# Editing an antibody Fv against a tetratricopeptide repeat protein

The target is a tetratricopeptide repeat protein from Planctomycetota: MSEQTPGKLYDAAMKLKAEGNLEGCVDALKNILTIDPNHVQTHMALGVHQQKLGRFEEAIFHAKKVSELEPTDAFSFTQLSVIYQRCGKIFEAEEAMARAREIQGTPQRH

The starting Fv, numbered sequentially along each chain, is: VH: QVQLQESGPGLVKPSQTLSLTCSFSGFSLSTIGDIVGWIRQPSGKGLEWLAHISGSGYTEYNPSLKSRLTISKDTSKNQVSLKITSVTAADTAVYFCARMDLLDLYFDSWGQGTLVTVSS VL: DIQMTQSTSSLSASVGDRVTITCRASQSIGDELNWYQQKPGKAVKLLIYWASRLASGVPSRFSGSGSGTDYTLTISSLQQEDFATYFCQQDYSRLFTFGQGTKLEIK

In silico complex, binder last:
């Protein structure tokens, strides 16, 4: 069997997406979290792809997790705001945008 | 249909500020997930990403150039601008603007590019 | 940052040939690789996104493959209009980087 590092498992999951099997990709990504629950790239991918599958609560959960793991990264809040908006959560999208702007209004060098 | 077009000065003298404008249609930066970015290409060389700005006002800069770059938008005019301060001959390039979606992160529509030459 | 290497800077081929262009990333990037076509004086075109997905309006003779660090763009039967420079680009990190390009020339 292949190596079990999160990076190699992520590559295998992305191959399923490249073959058009988005459901299989999502399942493989969830499996990575059983090994590394804080793998940022996996949470980012789950946020995006669960949103595309219309699974709004799961998409939001993973996008929020990225923001928690990288709380000084304005990009993570910007993606969260887009996911909220596309999931119909307009007030929450505005809050995430406001947090992203607050981070960028403070120098991004810490 | 999405279209982007760059405009710039053509010729800039060393140490001056280069100002570029991207005018676009077929989408709007009032949508928070739409992004316009700037990419440049020196003659006979590869592509270098410079900066981008989203509908929410989120900006990102290439860290090797960040101290000289400013990106801004005018949402009502469908325009994005880039300024590069203290230019040298190394800034001579074709400058492109391009659109991407903040969740997808690939540049799905590009302008034709505008040549800027830095010369005394 | 993530360096993208296209080891071949130019390629000569004939109409009808099968052509393969390669791209290597300095670290694993999953499927976060995109391919673009550039012709002088024209807008750059997106061909392939997410390593293998064909962009809208792109002919089916174009295909992409790869994962991890090694990626290929294949043109199954080269046409006259395919003579151009091809760039790969990673979007795994927010610091987007491009390969140096591969110029495809008519033999």
């Amino acid at each position: 069997m292949s190596e079990q590092t999160p990076g190699k498992l992520y590559d295998a999951a992305m191959k399923l997406k490249a073959e058009g099997n988005l459901e299989g990709c999502v399942d493989a990504l969830k499996n990575i979290l059983t090994i590394d629950p804080n793998h940022v790239q996996t949470h980012m991918a789950l946020g995006v792809h669960q949103q595309k599958l219309g699974r709004f609560e799961e998409a939001i959960f993973h996008a929020k997790k990225v923001s928690e793991l990288e709380p000084t990264d304005a990009f993570s809040f910007t993606q969260l705001s887009v996911i909220y908006q596309r999931c119909g959560k307009i007030f929450e999208a505005e809050e995430a945008m406001a947090r992203a702007r607050e981070i960028q209004g403070t120098p991004q060098r810490h | 249909q999405v279209q982007l077009q760059e405009s710039g000065p053509g010729l800039v003298k060393p140490s001056q500020t280069l100002s570029l404008t991207c005018s676009f249609s077929g989408f709007s930066l009032s949508t928070i997930g739409d992004i316009v970015g700037w990419i440049r290409q020196p003659s006979g060389k590869g592509l270098e990403w410079l900066a981008h700005i989203s509908g929410s006002g989120y900006t990102e800069y290439n860290p090797s150039l960040k101290s000289r770059l400013t990106i801004s938008k005018d949402t009502s005019k469908n325009q994005v601008s880039l300024k590069i301060t203290s230019v040298t001959a190394a800034d001579t390039a074709v400058y492109f603007c391009a659109r991407m979606d903040l969740l997808d992160l690939y540049f799905d529509s590009w302008g034709q590019g505008t040549l800027v030459t830095v010369s005394s | 940052d993530i360096q993208m290497t296209q080891s071949t800077s130019s390629l000569s081929a004939s109409v009808g040939d099968r052509v393969t262009i390669t791209c290597r990333a300095s670290q694993s990037i999953g499927d976060e690789l995109n391919w673009y076509q550039q012709k002088p004086g024209k807008a750059v075109k997106l061909l392939i996104y997410w390593a293998s997905r064909l962009a809208s309006g792109v002919p089916s003779r174009f295909s992409g493959s790869g994962s991890g660090t090694d990626y290929t763009l294949t043109i199954s039967s080269l046409q006259q209009e395919d003579f151009a420079t091809y760039f790969c680009q990673q979007d795994y990190s927010r610091l987007f980087t491009f390969g140096q390009g591969t110029k495809l020339e008519i033999k």

All structures and binding outcomes here are computed predictions, with no measurements behind them.

## Trial 1: heavy-chain L105K

I'd call heavy-chain L105K a big winner for predicted binding, and it becomes the incumbent. The leucine, in CDR-H3, rests against target F75, whereas the lysine finds no lasting partner. The contacts don't explain the gain; perhaps this spot simply suits a side chain that is comfortable in water.

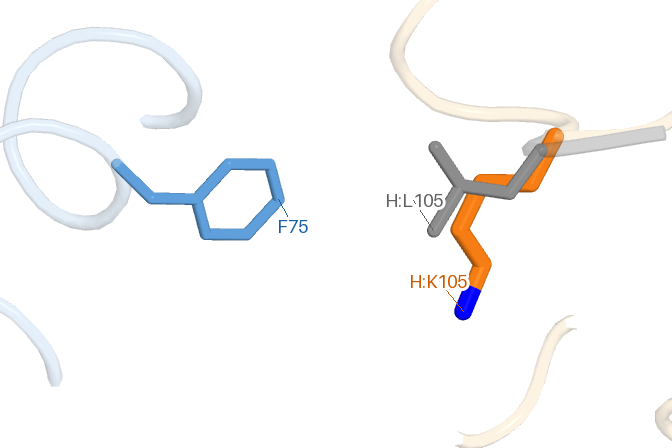
Heavy-chain L105K beside target F75, with the old side chain gray, the new one orange and the target blue. Only one of the repeated predictions is pictured each time, with dashes for its possible hydrogen bonds; the description keeps to bonds found in a majority of the models.

## Trial 2: heavy-chain D101Y

The verdict on heavy-chain D101Y is sharply reduced predicted binding, so the incumbent stands. This CDR-H3 aspartate forms a salt bridge with target R86. Tyrosine lies against target V82 and R86 but offers no countercharge, which is probably the trouble. Heavy-chain I32 also loses target S81, and heavy-chain L102 loses target Q79.

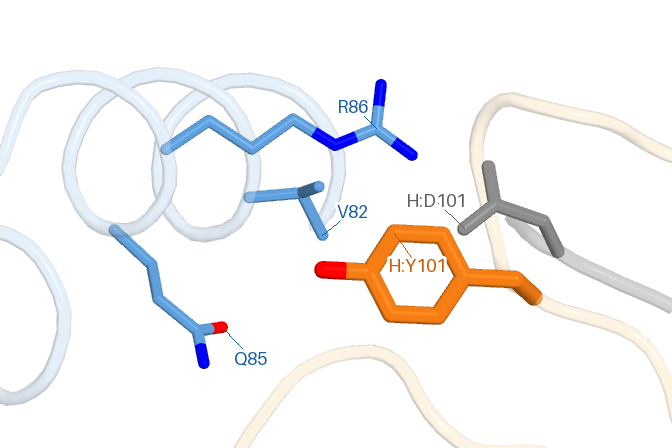
Heavy-chain D101Y with target V82, Q85 and R86.

## Trial 3: heavy-chain I32P

With heavy-chain I32P, predicted binding improves, and the edit joins the incumbent. In CDR-H1, isoleucine touches target S81, V82, Q85 and M97. Proline keeps all but Q85, which passes to heavy-chain T31. Meanwhile heavy-chain L102 and L103 come away from target Q79 and R86, respectively. The interface is no richer, so I suspect a better local fit of the loop.

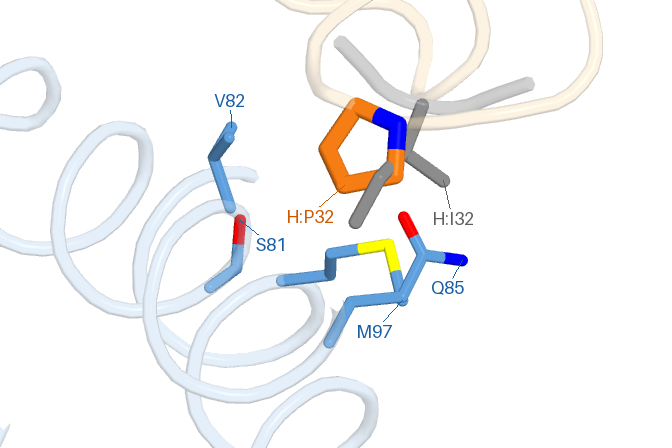
Heavy-chain I32P with target S81, V82, Q85 and M97.

## Trial 4: heavy-chain D101G

I'd call heavy-chain D101G a loser for predicted binding by a wide margin, and it is dropped. Glycine gives up the salt bridge to target R86 and makes no stable contact. Heavy-chain T31 and P32 lose target Q85 and S81, and light-chain S52 loses its hydrogen bond to target A18. Contacts gained elsewhere with target Q79 and D11 don't compensate. With a large and a tiny replacement both failing, the missing charge is the likely common cause.

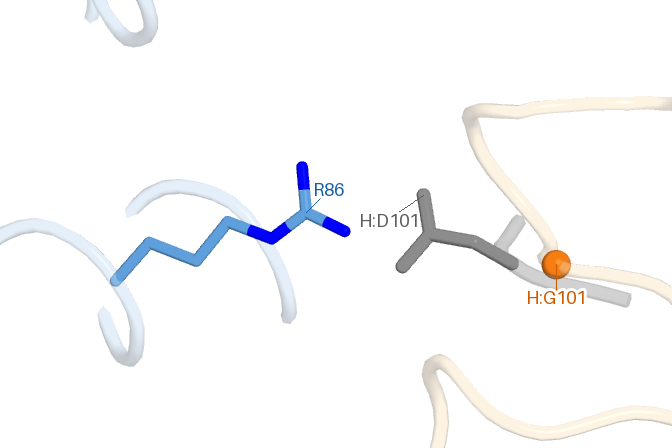
Heavy-chain D101G with target R86.

## Trial 5: light-chain G30S

The verdict on light-chain G30S is improved binding in the model, and it is carried forward. In the incumbent, this CDR-L1 glycine only grazes target D11 and M14. Serine settles against target Y10, D11 and M14 and hydrogen-bonds to D11. Light-chain R53 also reaches target A18, and the backbone of light-chain framework residue G66 bonds to target K15. A side chain here plausibly seats the loop better on this helix.

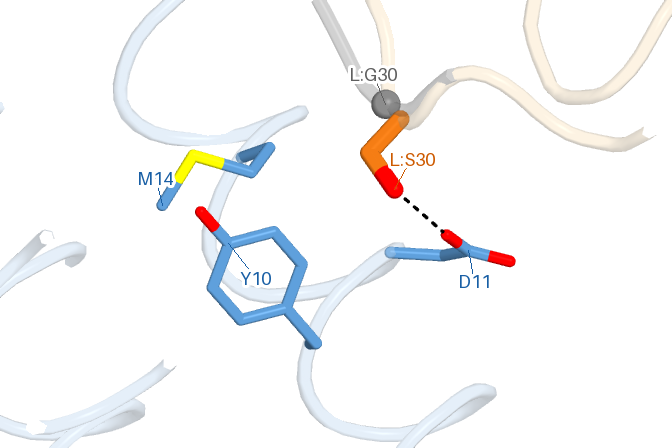
Light-chain G30S with target Y10, D11 and M14.

## Trial 6: light-chain S30Y

With light-chain S30Y, predicted binding holds, and serine stays. Tyrosine covers the same target Y10, D11 and M14, but the hydrogen bonds to D11 from this position and from light-chain S28 disappear. Light-chain R53 picks up packing against target E19. I infer that occupying the patch may matter more than serine's particular hydrogen bond.

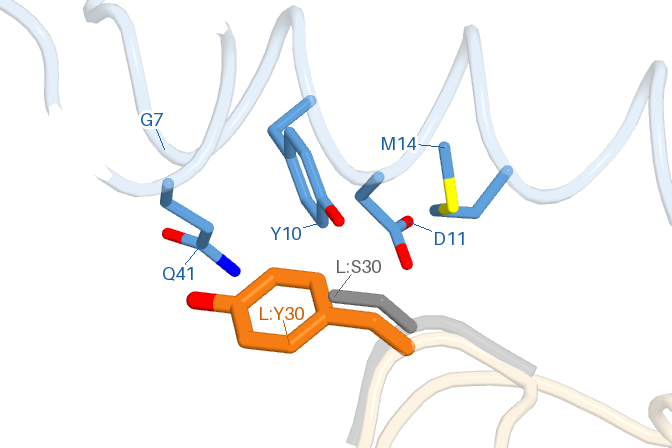
Light-chain S30Y with target G7, Y10, D11, M14 and Q41.

## Trial 7: heavy-chain P32F

I'd call heavy-chain P32F neutral for predicted binding, so proline remains. Phenylalanine keeps target S81, V82 and M97, extends to Q85, A93 and E94, and makes a backbone hydrogen bond to Q85. Against that, heavy-chain T31 loses target Q85 and light-chain S30 loses its packing against target D11. The wider footprint brings no net benefit.

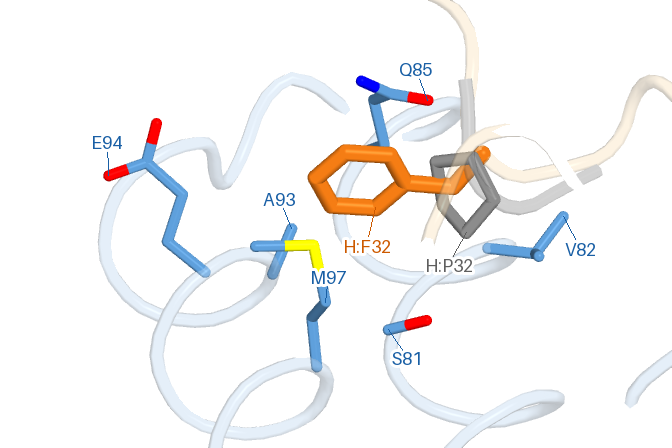
Heavy-chain P32F with target S81, V82, Q85, A93, E94 and M97.

## Trial 8: heavy-chain G57T

The verdict on heavy-chain G57T is unchanged computed binding, and the incumbent stands. Glycine and threonine alike only brush target Q104 from CDR-H2, so the added side chain seems to have little to work with.

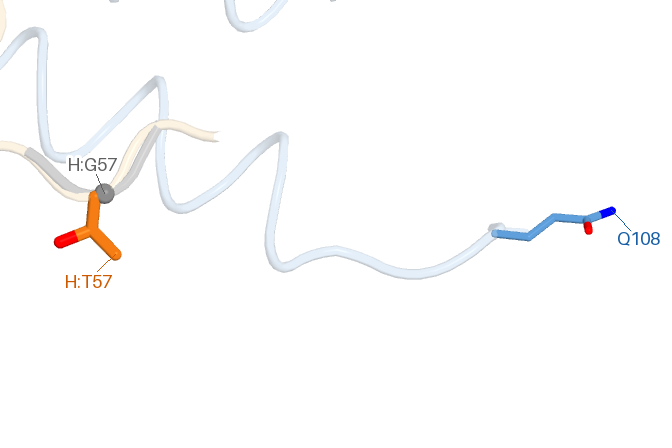
Heavy-chain G57T with target Q108.

## Trial 9: light-chain D31Y

For light-chain D31Y, binding is expected to hold, and the edit is not kept. In the incumbent, this CDR-L1 aspartate lies against target K15 and A18 and forms a salt bridge with K15. Tyrosine trades the bridge for contact with target M14. The hydrogen bonds from light-chain S28 and G66 go too, as does light-chain S30's packing against target D11. This charge pair looks replaceable, perhaps because the ring compensates on the nonpolar methionine.

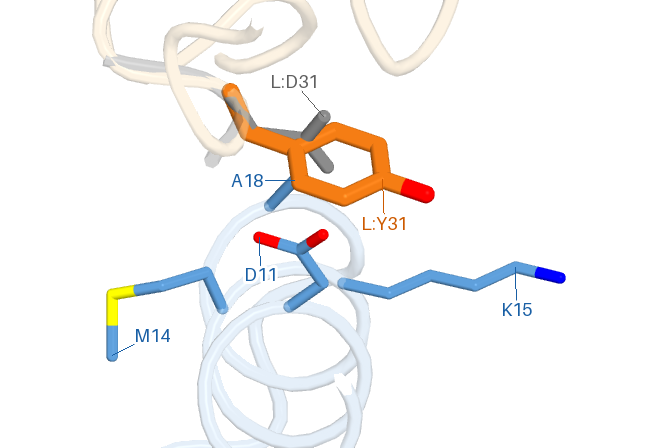
Light-chain D31Y with target D11, M14, K15 and A18.

## Trial 10: heavy-chain L102F

I'd call heavy-chain L102F neutral for modelled binding, so leucine stays. From CDR-H3 it already covers target F75, T78 and V82, and phenylalanine adds Q79. Either hydrophobic side chain appears adequate for this largely nonpolar helix face.

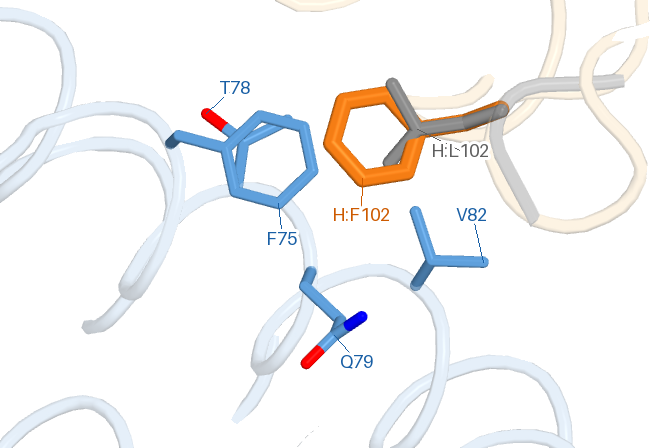
Heavy-chain L102F with target F75, T78, Q79 and V82.

## Trial 11: heavy-chain P32M

The verdict on heavy-chain P32M is unchanged predicted binding, and proline again remains. Methionine keeps target S81 and M97, lets go of V82 and reaches A93 and E94. It takes over target Q85 from heavy-chain T31, adding a backbone hydrogen bond. Since flexible methionine and bulky phenylalanine both match proline, rigidity alone is an unlikely reason for the earlier gain. Isoleucine's beta-branched shape may simply fit less well.

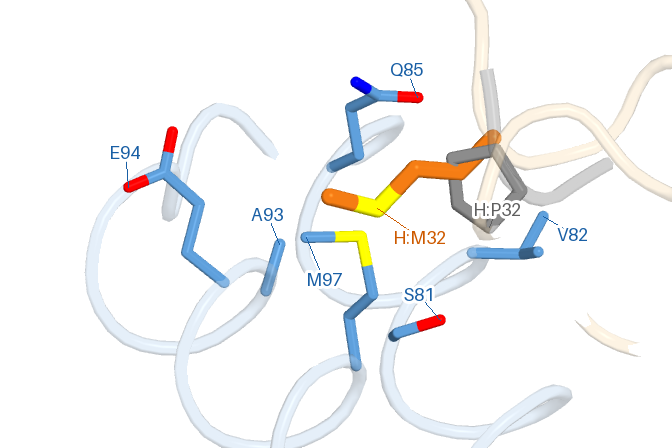
Heavy-chain P32M with target S81, V82, Q85, A93, E94 and M97.

## Trial 12: heavy-chain S56I

With heavy-chain S56I, computed binding holds, leaving the incumbent as it is. Both residues lean on target M97 from CDR-H2. The isoleucine variant adds a backbone hydrogen bond to target R101, to no evident advantage.

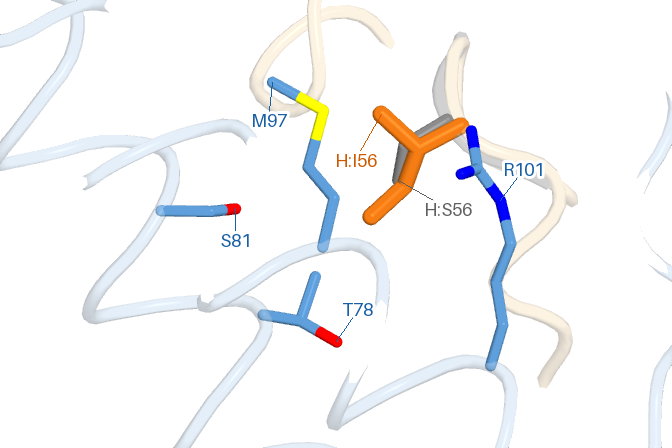
Heavy-chain S56I with target T78, S81, M97 and R101.

## Trial 13: light-chain R53Y

I'd call light-chain R53Y neutral for predicted binding, and arginine is retained. In CDR-L2 it touches target A18 and G20 and hydrogen-bonds to the E19 backbone. Tyrosine instead touches target K17 and A18 and bonds to the K17 backbone. Light-chain E32 swaps its salt bridge with target K17 for packing against M14, while light-chain D31 gains a hydrogen bond to target K15 and light-chain G66 loses its own. The exchanges seem to cancel.

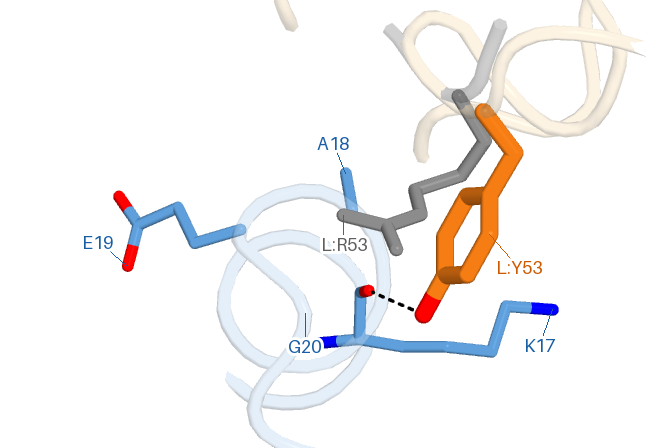
Light-chain R53Y with target K17, A18, E19 and G20.

## Trial 14: light-chain S28R

The verdict on light-chain S28R is unchanged binding in the model, so serine stays. Its hydrogen bond from CDR-L1 to target D11 becomes a salt bridge. The cost of ordering and desolvating arginine may offset the added attraction.

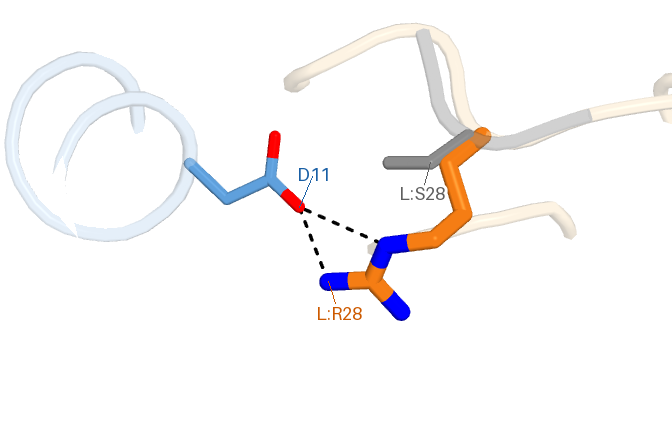
Light-chain S28R with target D11.

## Trial 15: heavy-chain G33Y

With heavy-chain G33Y, predicted binding worsens greatly, and the edit is discarded. The CDR-H1 glycine scarcely meets target V82 and R86. Tyrosine presses against both, but heavy-chain T31 and P32 lose target Q85 and S81. My reading is that the ring wedges the loop away from the helix, or that the loop needs glycine's backbone freedom.

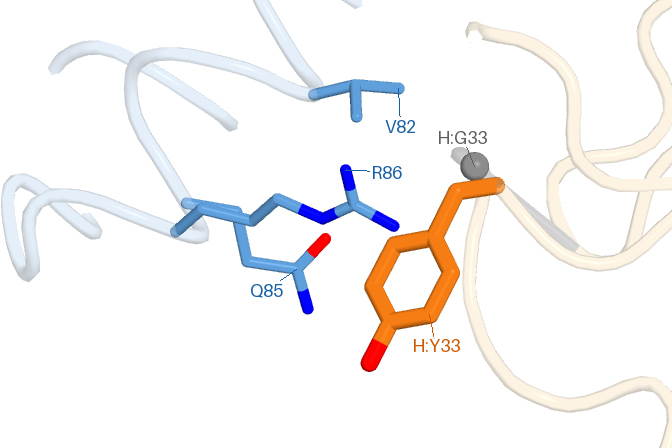
Heavy-chain G33Y with target V82, Q85 and R86.

## Trial 16: heavy-chain T31S

I'd call heavy-chain T31S neutral for computed binding, and threonine stays. Without the methyl group, this CDR-H1 residue nearly loses touch with target Q85. The salt bridge from light-chain E32 to target K17 also lapses, suggesting that neither contact is critical.

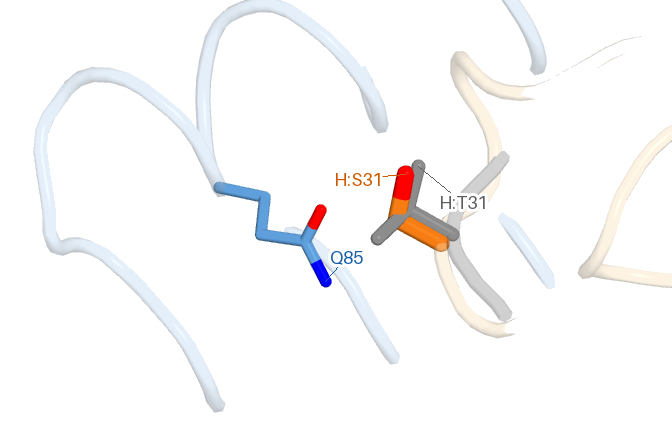
Heavy-chain T31S with target Q85.

## Trial 17: heavy-chain E60D

The verdict on heavy-chain E60D is unchanged predicted binding, and the incumbent stands. The CDR-H2 glutamate only skims target F75, and the shorter aspartate has no persistent contact. Light-chain E32 again loses its bridge to target K17, which the local contacts don't explain.

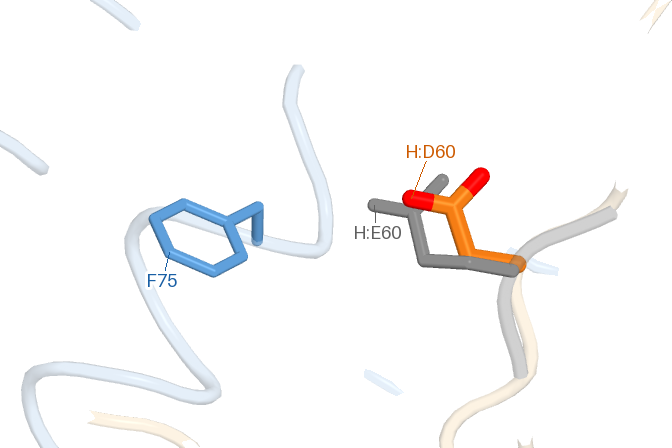
Heavy-chain E60D with target F75.

## Trial 18: light-chain Y92N

For light-chain Y92N, modelled binding holds, and the edit is not adopted. The CDR-L3 tyrosine lies against target Q41 and hydrogen-bonds to it, whereas asparagine hardly reaches it. Light-chain S30 also loses its packing against target D11. The tyrosine's contact apparently contributes little.

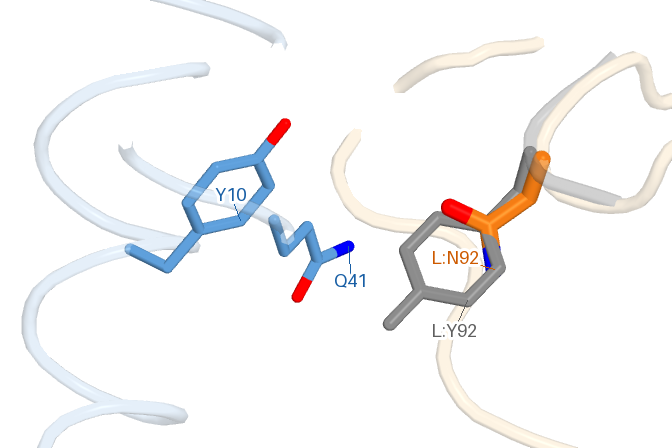
Light-chain Y92N with target Y10 and Q41.

## The final design

The best design combines heavy-chain I32P/L105K with light-chain G30S and is predicted to bind far better than the start, with a confidently modelled interface.

Its sequence is: VH: QVQLQESGPGLVKPSQTLSLTCSFSGFSLSTPGDIVGWIRQPSGKGLEWLAHISGSGYTEYNPSLKSRLTISKDTSKNQVSLKITSVTAADTAVYFCARMDLLDKYFDSWGQGTLVTVSS VL: DIQMTQSTSSLSASVGDRVTITCRASQSISDELNWYQQKPGKAVKLLIYWASRLASGVPSRFSGSGSGTDYTLTISSLQQEDFATYFCQQDYSRLFTFGQGTKLEIK

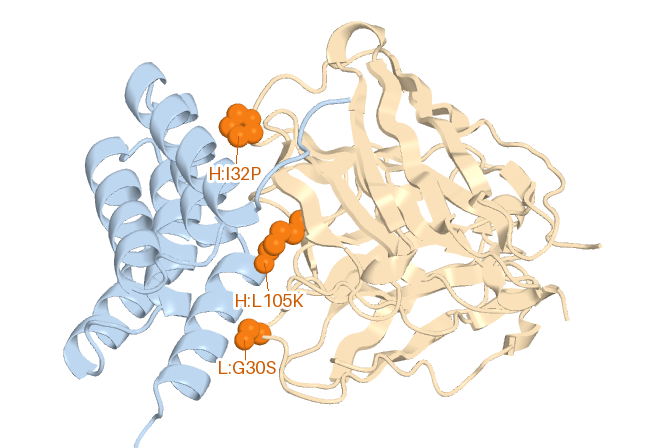
The final complex, with the target pale blue, the binder pale orange, and the side chains of heavy-chain I32P/L105K and light-chain G30S as orange spheres.

## What this target wants from a binder

The predictions are most demanding around target V82 and R86. They favor aspartate at heavy-chain 101, paired with R86, and glycine over tyrosine at heavy-chain 33. At heavy-chain 32, against target S81 and M97, proline beats isoleucine, and phenylalanine or methionine does about as well as proline. Heavy-chain 102 accepts either leucine or phenylalanine, while heavy-chain 105 strongly prefers lysine to leucine despite lacking a stable contact.

On the helix bearing target Y10, D11 and M14, the predictions favor a side chain at light-chain 30, whether serine or tyrosine. Heavy-chain Y58 and L103 and light-chain W50 supply further packing, and heavy-chain D104 and light-chain R94 pair with target K52 and D73, though none of these was edited.

The edits to avoid are those that remove the charge at heavy-chain 101 or put a bulky ring at heavy-chain 33. Each large predicted loss also pulls heavy-chain 32 off target S81, so that contact is worth watching. Elsewhere, a bigger footprint or a new salt bridge does not by itself improve predicted binding.